Mutational series of a nanobody against a GNAT family acetyltransferase

The starting design is a 117-residue nanobody (VHH) that sits against an N-terminal helix, and the neighboring strands and loops, of a GNAT family acetyltransferase from Pseudomonadaceae. All structures and binding changes described here are computational predictions, unconfirmed by measurement. Numbering is sequential along each chain rather than by an antibody scheme.

Target sequence: MPADIHQLTPLLYPLANRFYRQHQRGTKVGRQHLVWVGKKHDLIVSALCLTPISHGHWLTSLLVAPSHRRLGLAAMLLKHIRHEYAGPIWLFCAPELRPLYEQTGYRVASELPESLQDKLLRYRRHKTLIALINSPPV

Starting design: EVQLVESGGGLVQPGRSLTLSCAASGSNFSKYQAGWYRQAPGKQRELVAAIFHSLTYYADSVKGRFTISRDNAKNSIYLQMNSLRPEDTALYYCARGAPGDPTAEYWGQGTQVTVSS

The predicted pose of the binder on its target:
Amino acid sequence: MPADIHQLTPLLYPLANRFYRQHQRGTKVGRQHLVWVGKKHDLIVSALCLTPISHGHWLTSLLVAPSHRRLGLAAMLLKHIRHEYAGPIWLFCAPELRPLYEQTGYRVASELPESLQDKLLRYRRHKTLIALINSPPV
Amino acid sequence: EVQLVESGGGLVQPGRSLTLSCAASGSNFSKYQAGWYRQAPGKQRELVAAIFHSLTYYADSVKGRFTISRDNAKNSIYLQMNSLRPEDTALYYCARGAPGDPTAEYWGQGTQVTVSS
């Protein structure tokens, strides 16, 4: 049942783009992204993107294939990348998704890098979003 | 320090087949993502096929006609190209991920495939 988790190199970014396109996501991965996927056998079943920013990473585009939802695949991917990176990981989400992220160590961010704060303010003009952070305790 | 050497290109008639090979020196293909890109004159380089463990990728334009495979004992990947069309004419490159930097790649020199009457 568990998916294998891997970081893609740019060689396989077209595979990630195909995955996002198949599920009506507008994400197009490029050189600025680090791409992590979960796979079962010969299929990608989950993905997310990280963008290096400040002393950490901005997490975007978390997607689990609809046919594989409610199997803990999002949490598995989130837990894996926490282990792979030492710095903070930030994300924005709708408030109803907060419990998903909190179970993997995210909490409401009290401060954001300036560029993320600017993005959040712009996005909040049209949507209810919260910013979350995952970092180890000091 | 890794060298990738492509072979198997040539001039063929439409509808025929070719097999491209790419051999690596140094570290083996089994640990790394690898694939074939092509670039036709005046066009951008495009990923044709890629392989990593059981995952494979094929561009829509080649799906069903091309097959990528890996032979770990020979430290090689292959591209079997069937039902070749003039649109497949390009310089074909082998590429592999770099050790220590998953966003970096090594590239071969390329092998020319020309599909023409």

The target helix presents a hydrophobic face, on which binder Tyr37 and Glu105 meet Leu11, binder Ala50 and Phe52 meet Leu12, and binder Leu47, Leu55 and Tyr57 together cover Pro14 and Leu15. Beside it, Gln33 of CDR1 hydrogen-bonds to the target backbone. Target Arg18 forms a salt bridge with binder Asp60 but also lies near the like charge of binder Lys63. Each step mutates the incumbent, the best design so far.

Step 1. Aspartate is put in place of Phe52, a CDR2 residue resting on target His6 and Leu12. The variant ranks far lower, and the starting design stays. No reliable pose emerges, possibly because a carboxylate is costly to bury beside a leucine.

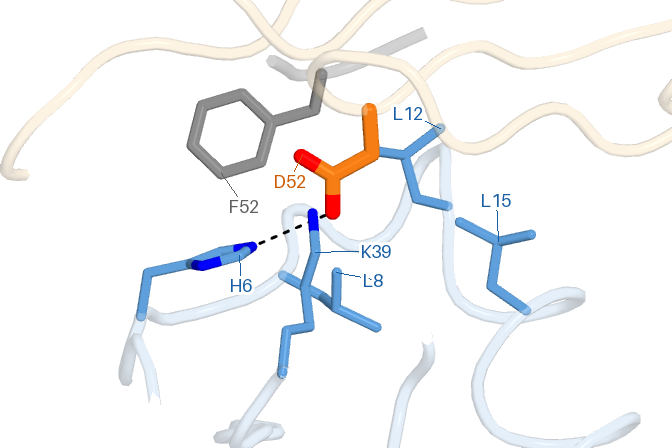
Aspartate in place of Phe52 near target His6 and Leu12, with the old side chain gray, the new one orange and target residues blue. In every panel, a dashed line is a polar contact in that particular model; only those that persist from model to model count as bonds in the text.

Step 2. Methionine goes in place of Tyr57, whose ring in CDR2 lies across target Pro14, Leu15 and Arg18. This is a better predicted binder and becomes the incumbent. The pose shifts, bringing Met57 against target Leu15 and Ile44. Binder Leu47 reaches Leu15, binder Ala95 meets Leu11, and binder Tyr37 hydrogen-bonds to the Leu11 backbone, while binder Gln33 and Ser54 each give up a hydrogen bond and Leu55 leaves target Leu15. The flexible side chain may let this binder settle more closely on the leucines.

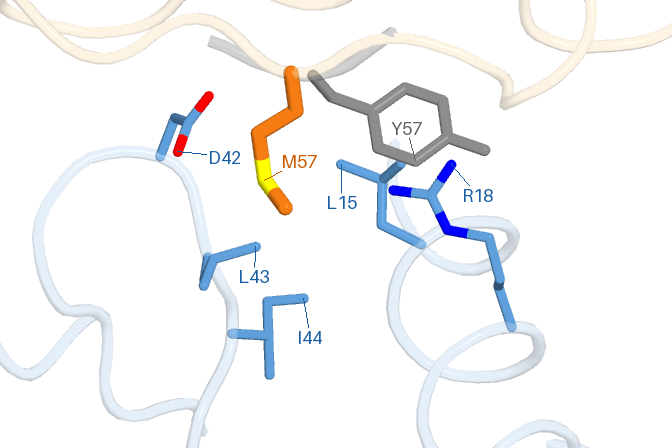
Methionine in place of Tyr57 near target Leu15, Arg18 and Ile44, with the old binder laid onto the new pose.

Step 3. The mutation is glutamate in place of Gln33, which hydrogen-bonds to the backbone of target Gln7 and Thr9 and lies against Leu8, Thr9 and Leu12. It is predicted to be very harmful and is dropped. The complex is no longer modelled with confidence. Glutamate keeps the shape but trades the amide's hydrogen-bond donor for a charge, which probably suits backbone carbonyls poorly.

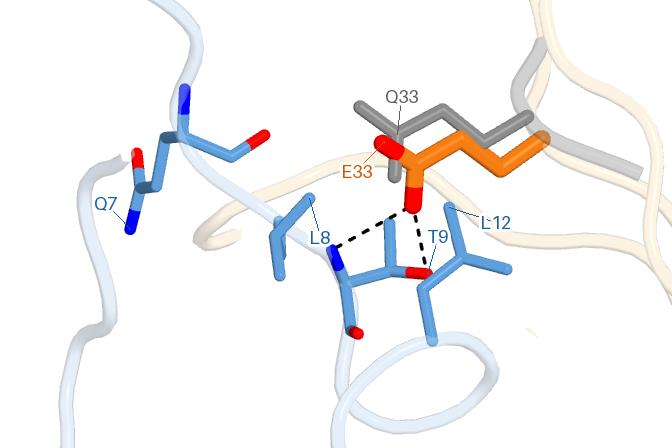
Glutamate in place of Gln33, with target Gln7, Leu8, Thr9 and Leu12.

Step 4. Three mutations come together: glycine in place of Phe52, tyrosine in place of Met57 and serine in place of Glu105. On the target, the phenylalanine touches His6, Leu12 and Lys39, the methionine Leu15 and Ile44, and the glutamate Leu11. The combination ranks far below the incumbent. It has no dependable pose, and the loss cannot be assigned to any one mutation.

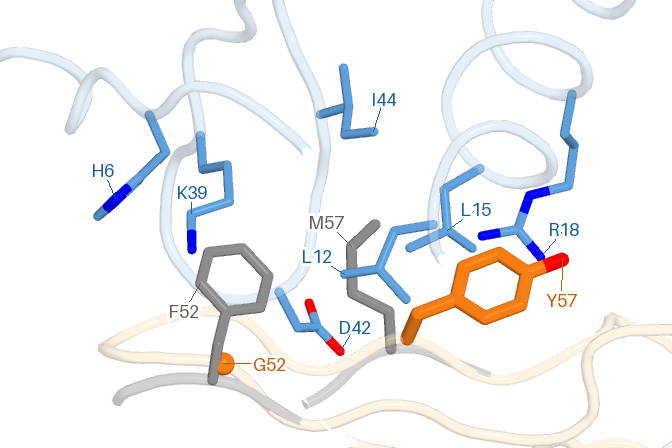
Tyr57 and Gly52 laid onto the earlier pose, near target His6, Leu12 and Leu15.

Step 5. Phenylalanine is placed in CDR3 in place of Glu105, which leans on target Leu11. The variant is predicted to bind much more weakly and is set aside. Its placement is uncertain. An aromatic ring might seem a natural partner for leucine, but it may be too bulky for this site.

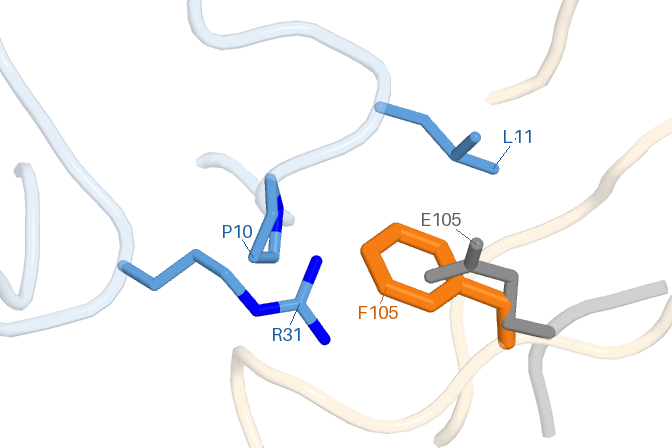
Phenylalanine in place of Glu105, with target Pro10, Leu11 and Arg31.

Step 6. This step puts tyrosine in place of Phe52, valine in place of His53 and leucine in place of Ala95. In CDR2, Phe52 contacts target His6, Leu12 and Lys39, and His53 grazes target His6; in CDR3, Ala95 meets target Leu11. The result is a much poorer predicted binder and is not kept. No trustworthy pose is found. Added bulk at 52 or 95 could crowd the helix, though neither change is isolated.

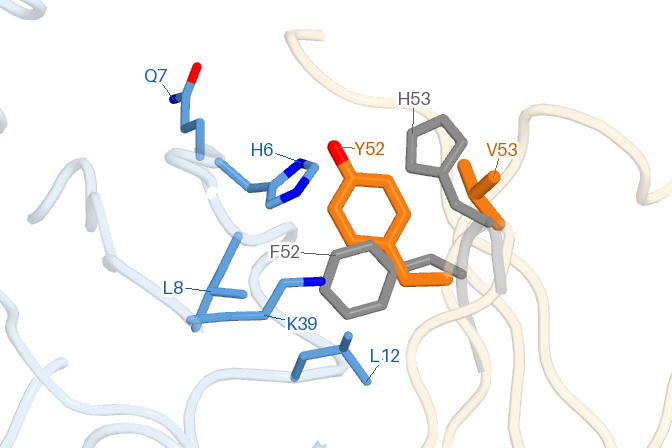
Tyr52 and Val53 laid onto the earlier pose, near target His6, Leu12 and Lys39.

Step 7. Leucine goes in place of Gln33, tyrosine in place of Phe52 and threonine in place of Leu55. The old residues contact, respectively, the target backbone at Gln7 and Thr9, the patch around His6 and Leu12, and Lys39 and Asp42. The variant ranks far lower and is discarded. It cannot be placed reliably. Leucine's inability to make the glutamine's hydrogen bonds is one plausible cause.

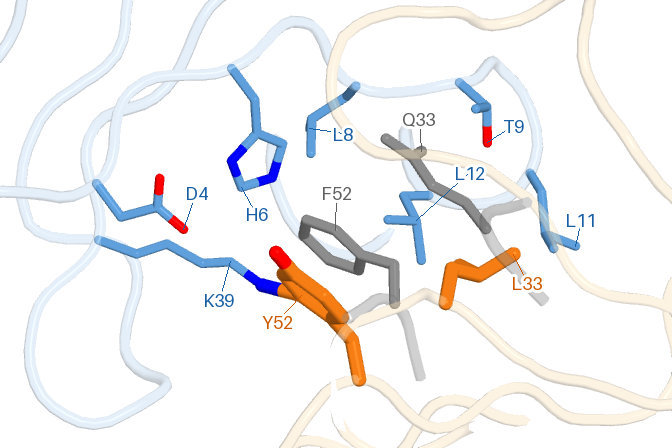
Leucine in place of Gln33 and tyrosine in place of Phe52, near target His6, Thr9 and Leu12.

Step 8. Threonine is put in place of Gly97, a CDR3 residue that just brushes target Thr9 and Leu11. The mutation is predicted to be strongly harmful, so glycine stays. No credible complex results. A branched side chain may not fit so near the target, or the loop may need glycine's backbone freedom.

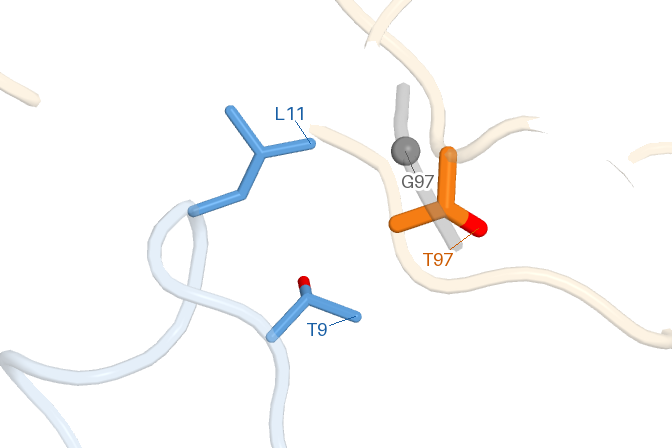
Threonine in place of Gly97, with target Thr9 and Leu11.

Step 9. Leucine in place of Gln33 and threonine in place of Gly97 are combined with lysine in place of Ala95. All three old residues face the target stretch from Gln7 to Leu12, with the alanine on Leu11. Predicted binding is far weaker, and the incumbent stands. The pose is unresolved. Thr97 alone has a similar effect, so the cost of the other two is unknown.

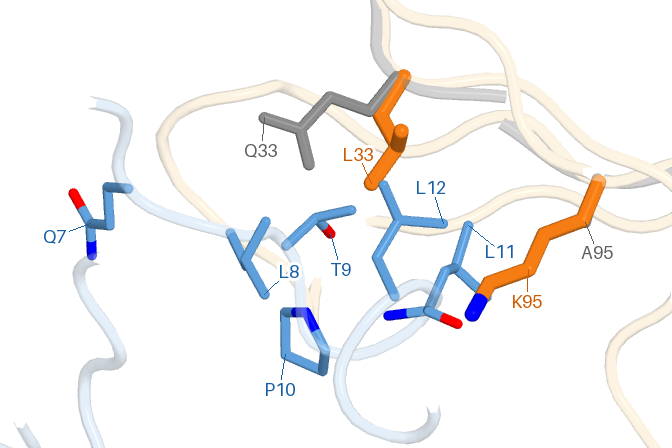
Leu33 and Lys95 laid onto the earlier pose, beside target Gln7 through Leu12.

Step 10. Tyrosine goes in place of Ala50, whose methyl group in CDR2 sits against target Leu12. The variant ranks far lower and is dropped. It finds no convincing position on the target, probably because the large ring cannot fit where a methyl already makes contact.

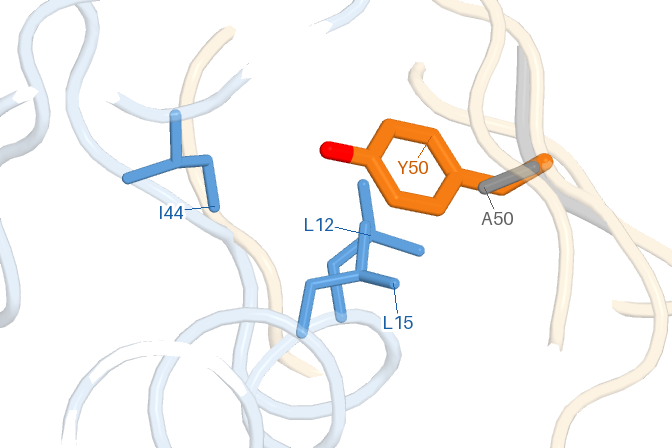
Tyr50 laid onto the earlier pose, with target Leu12, Leu15 and Ile44.

Step 11. The mutations are arginine in place of Thr56, phenylalanine in place of Met57 and serine in place of Ala98. The methionine lies on target Leu15 and Ile44, while the threonine and alanine only graze target Asp42 and Thr9, respectively. The set is predicted to be harmless but ranks about level, so the incumbent remains. Phe57 covers target Pro14, Leu15 and Arg18, Arg56 skims target Leu15, and the Ser98 backbone hydrogen-bonds to target Thr9. Binder Ser54 regains a bond to the target His41 backbone, while binder Leu47 leaves Leu15. Gains and losses appear to cancel.

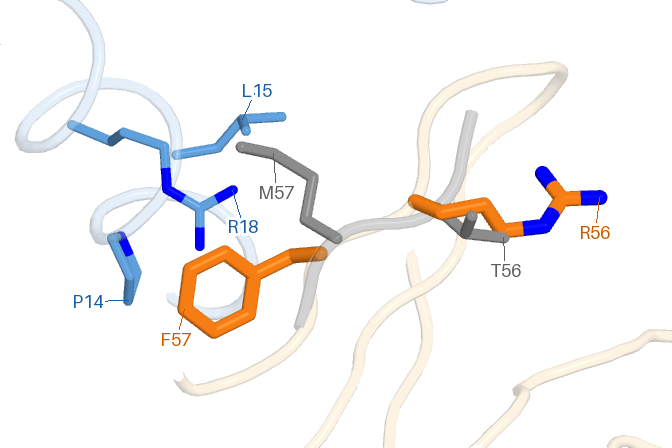
Phe57 and Arg56 near target Pro14, Leu15 and Arg18, with the old binder laid onto the new pose.

Step 12. Leucine goes in place of Phe52, arginine in place of Leu55 and aspartate in place of Pro99. The two CDR2 residues span target His6, Leu12, Lys39 and Asp42, and the CDR3 proline rests on target Gln7 and Thr9. This much poorer predicted binder is not retained. Without a reliable pose the cause is open, although both new charges replace nonpolar contacts and may be hard to bury.

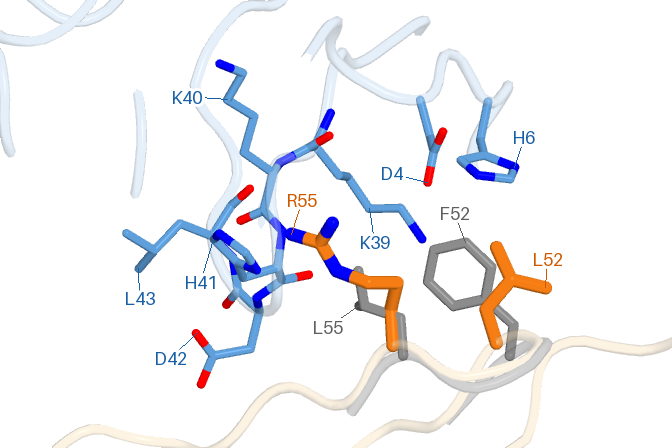
Leu52 and Arg55 laid onto the earlier pose, near target His6, Lys39 and Asp42.

Step 13. Glycine is put in place of both Phe52 and Ala95, with valine in place of Ala98. On the target, the ring contacts His6, Leu12 and Lys39, the first alanine meets Leu11, and the second grazes Thr9. The variant is predicted to bind more tightly and becomes the incumbent, retaining Met57. Gly52 has no steady contact, and Gly95 and Val98 only brush target Leu11 and Thr9. The binder Ser54 backbone now bonds to target Lys39 and Met57 reaches target Asp42, while Gln33 and Glu105 lose their packing against target Leu8 and Leu11. The ring is evidently dispensable in this setting, but the contacts do not clearly explain the gain.

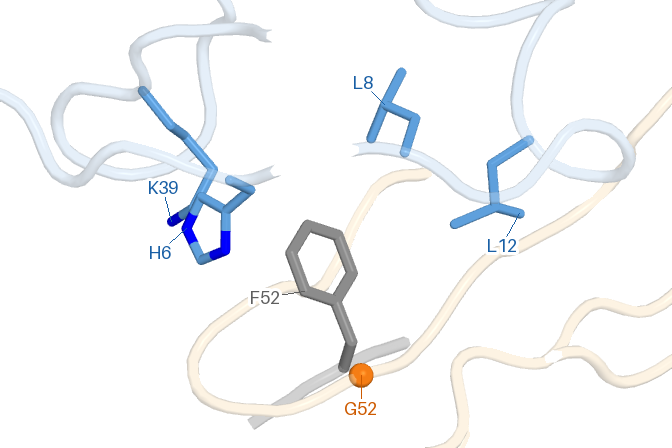
Glycine in place of Phe52, with target His6, Leu8, Leu12 and Lys39.

Step 14. Methionine goes in place of Ala34, a CDR1 residue in marginal contact with target Leu11 and Leu12. The variant ranks lower and is not kept. Met34 only brushes target Leu12, a difference too small to explain the result.

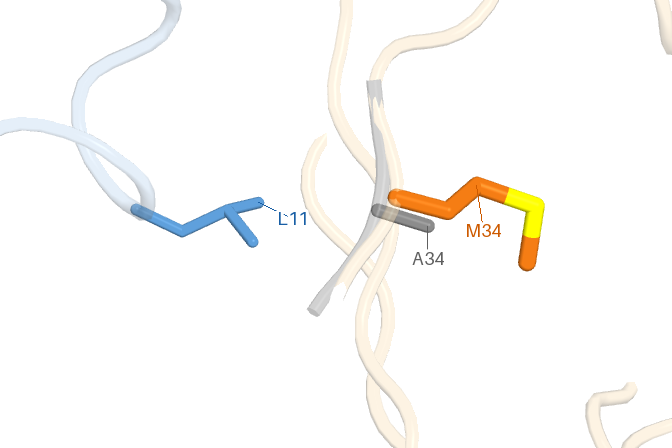
Methionine in place of Ala34, with target Leu11.

Step 15. Tyrosine is put in place of Met57, which now lies against target Leu15 and Asp42. The mutation is predicted to be harmful, and methionine stays. Tyr57 contacts target Leu15 and Arg18 and hydrogen-bonds to the latter, and binder Leu55 also reaches Leu15. These added contacts leave the decline unexplained.

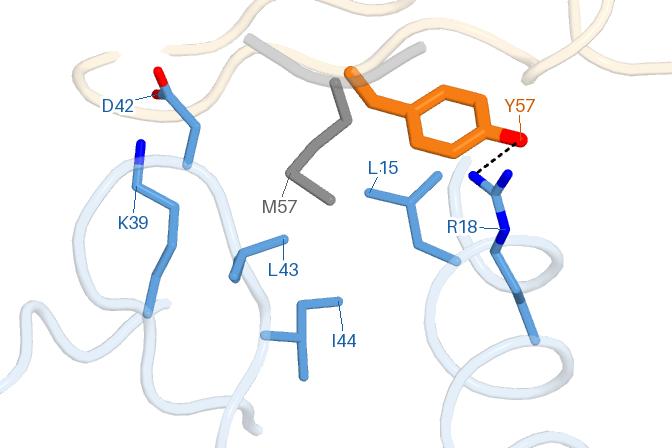
Tyrosine in place of Met57, near target Leu15, Arg18 and Asp42.

Step 16. Methionine in place of Ala34 and tyrosine in place of Met57 are combined with glycine in place of Ser54. The alanine grazes target Leu11 and Leu12, the old methionine contacts target Leu15 and Asp42, and the serine backbone bonds to target Lys39. The variant ranks higher and becomes the incumbent. In a shifted pose, Tyr57 lies on target Pro14 and Leu15, while Met34 and Gly54 skim target Leu11 and Asp42. Binder Gln33 recovers its contact with Leu8 and a hydrogen bond to Thr9, and binder Leu47 moves from Leu15 to Leu11. Binder Tyr37 loses its backbone bond, and binder Ala50 leaves Leu12. Since the other two mutations each rank lower alone, the benefit seems to depend on the combination, perhaps with glycine letting CDR2 adjust.

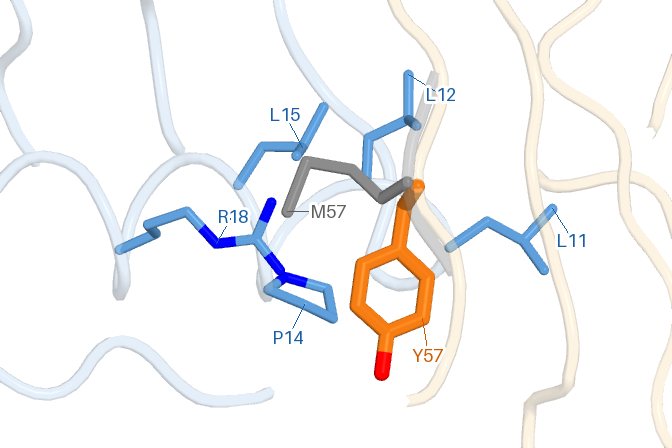
Tyrosine in place of Met57 near target Pro14, Leu15 and Arg18, with the old binder laid onto the new pose.

Step 17. Valine goes in place of Gly52, glutamate in place of His53 and aspartate in place of Leu55. The glycine grazes target Leu12, the histidine contacts target His6 and bonds through its backbone to Lys39, and the leucine sits among target Leu15, Lys39, Asp42 and Ile44. Predicted binding is far weaker, and the incumbent stands. The pose shifts, none of the new residues holds a steady contact, and some packing against target Leu8 and Leu11 is lost. Acidic groups near target Asp42 and the nonpolar patch may drive CDR2 away.

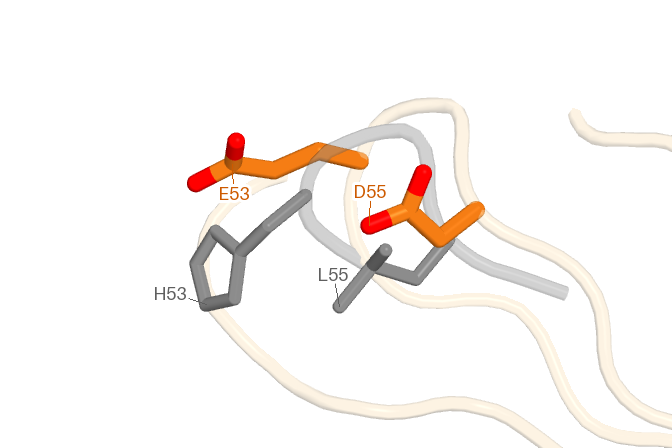
Aspartate in place of Leu55 and glutamate in place of His53, with the old binder laid onto the new pose.

The best design is that of step 16, which ranks far higher than the start and has a confidently predicted interface. It differs from the start by Met34, Gly52, Gly54, Gly95 and Val98, with position 57 back at tyrosine.

Final design: EVQLVESGGGLVQPGRSLTLSCAASGSNFSKYQMGWYRQAPGKQRELVAAIGHGLTYYADSVKGRFTISRDNAKNSIYLQMNSLRPEDTALYYCGRGVPGDPTAEYWGQGTQVTVSS

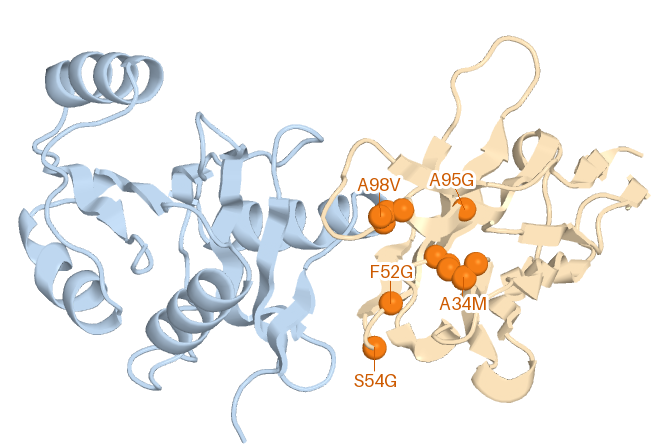
The final complex, with the target pale blue, the binder pale orange and side chains that differ from the start as orange spheres.

The predictions favor a binder that covers the hydrophobic face of the target helix and hydrogen-bonds to the backbone just before it. Binder Gln33 supplies the neutral amide for target Gln7 and Thr9. Binder Tyr37, Leu47 and a small Ala50 surround target Leu11, while nonpolar Leu55 and Tyr57 cover target Leu15; whether methionine or an aromatic ring is preferred at 57 depends on the surrounding sequence. At the edges, binder His53 meets target His6 and Lys39, and Pro99, Gly100 and Pro102 of CDR3 reach target Gln7, Thr9, Pro10, Arg31 and Leu34.

Small residues are favored at binder positions 50 and 97 and, within the combinations tried, at 52, 54 and 95. The predictions disfavor negative charge at 33 or 52, tyrosine at 50, threonine at 97, phenylalanine at 105, and combinations that put a charge at 55.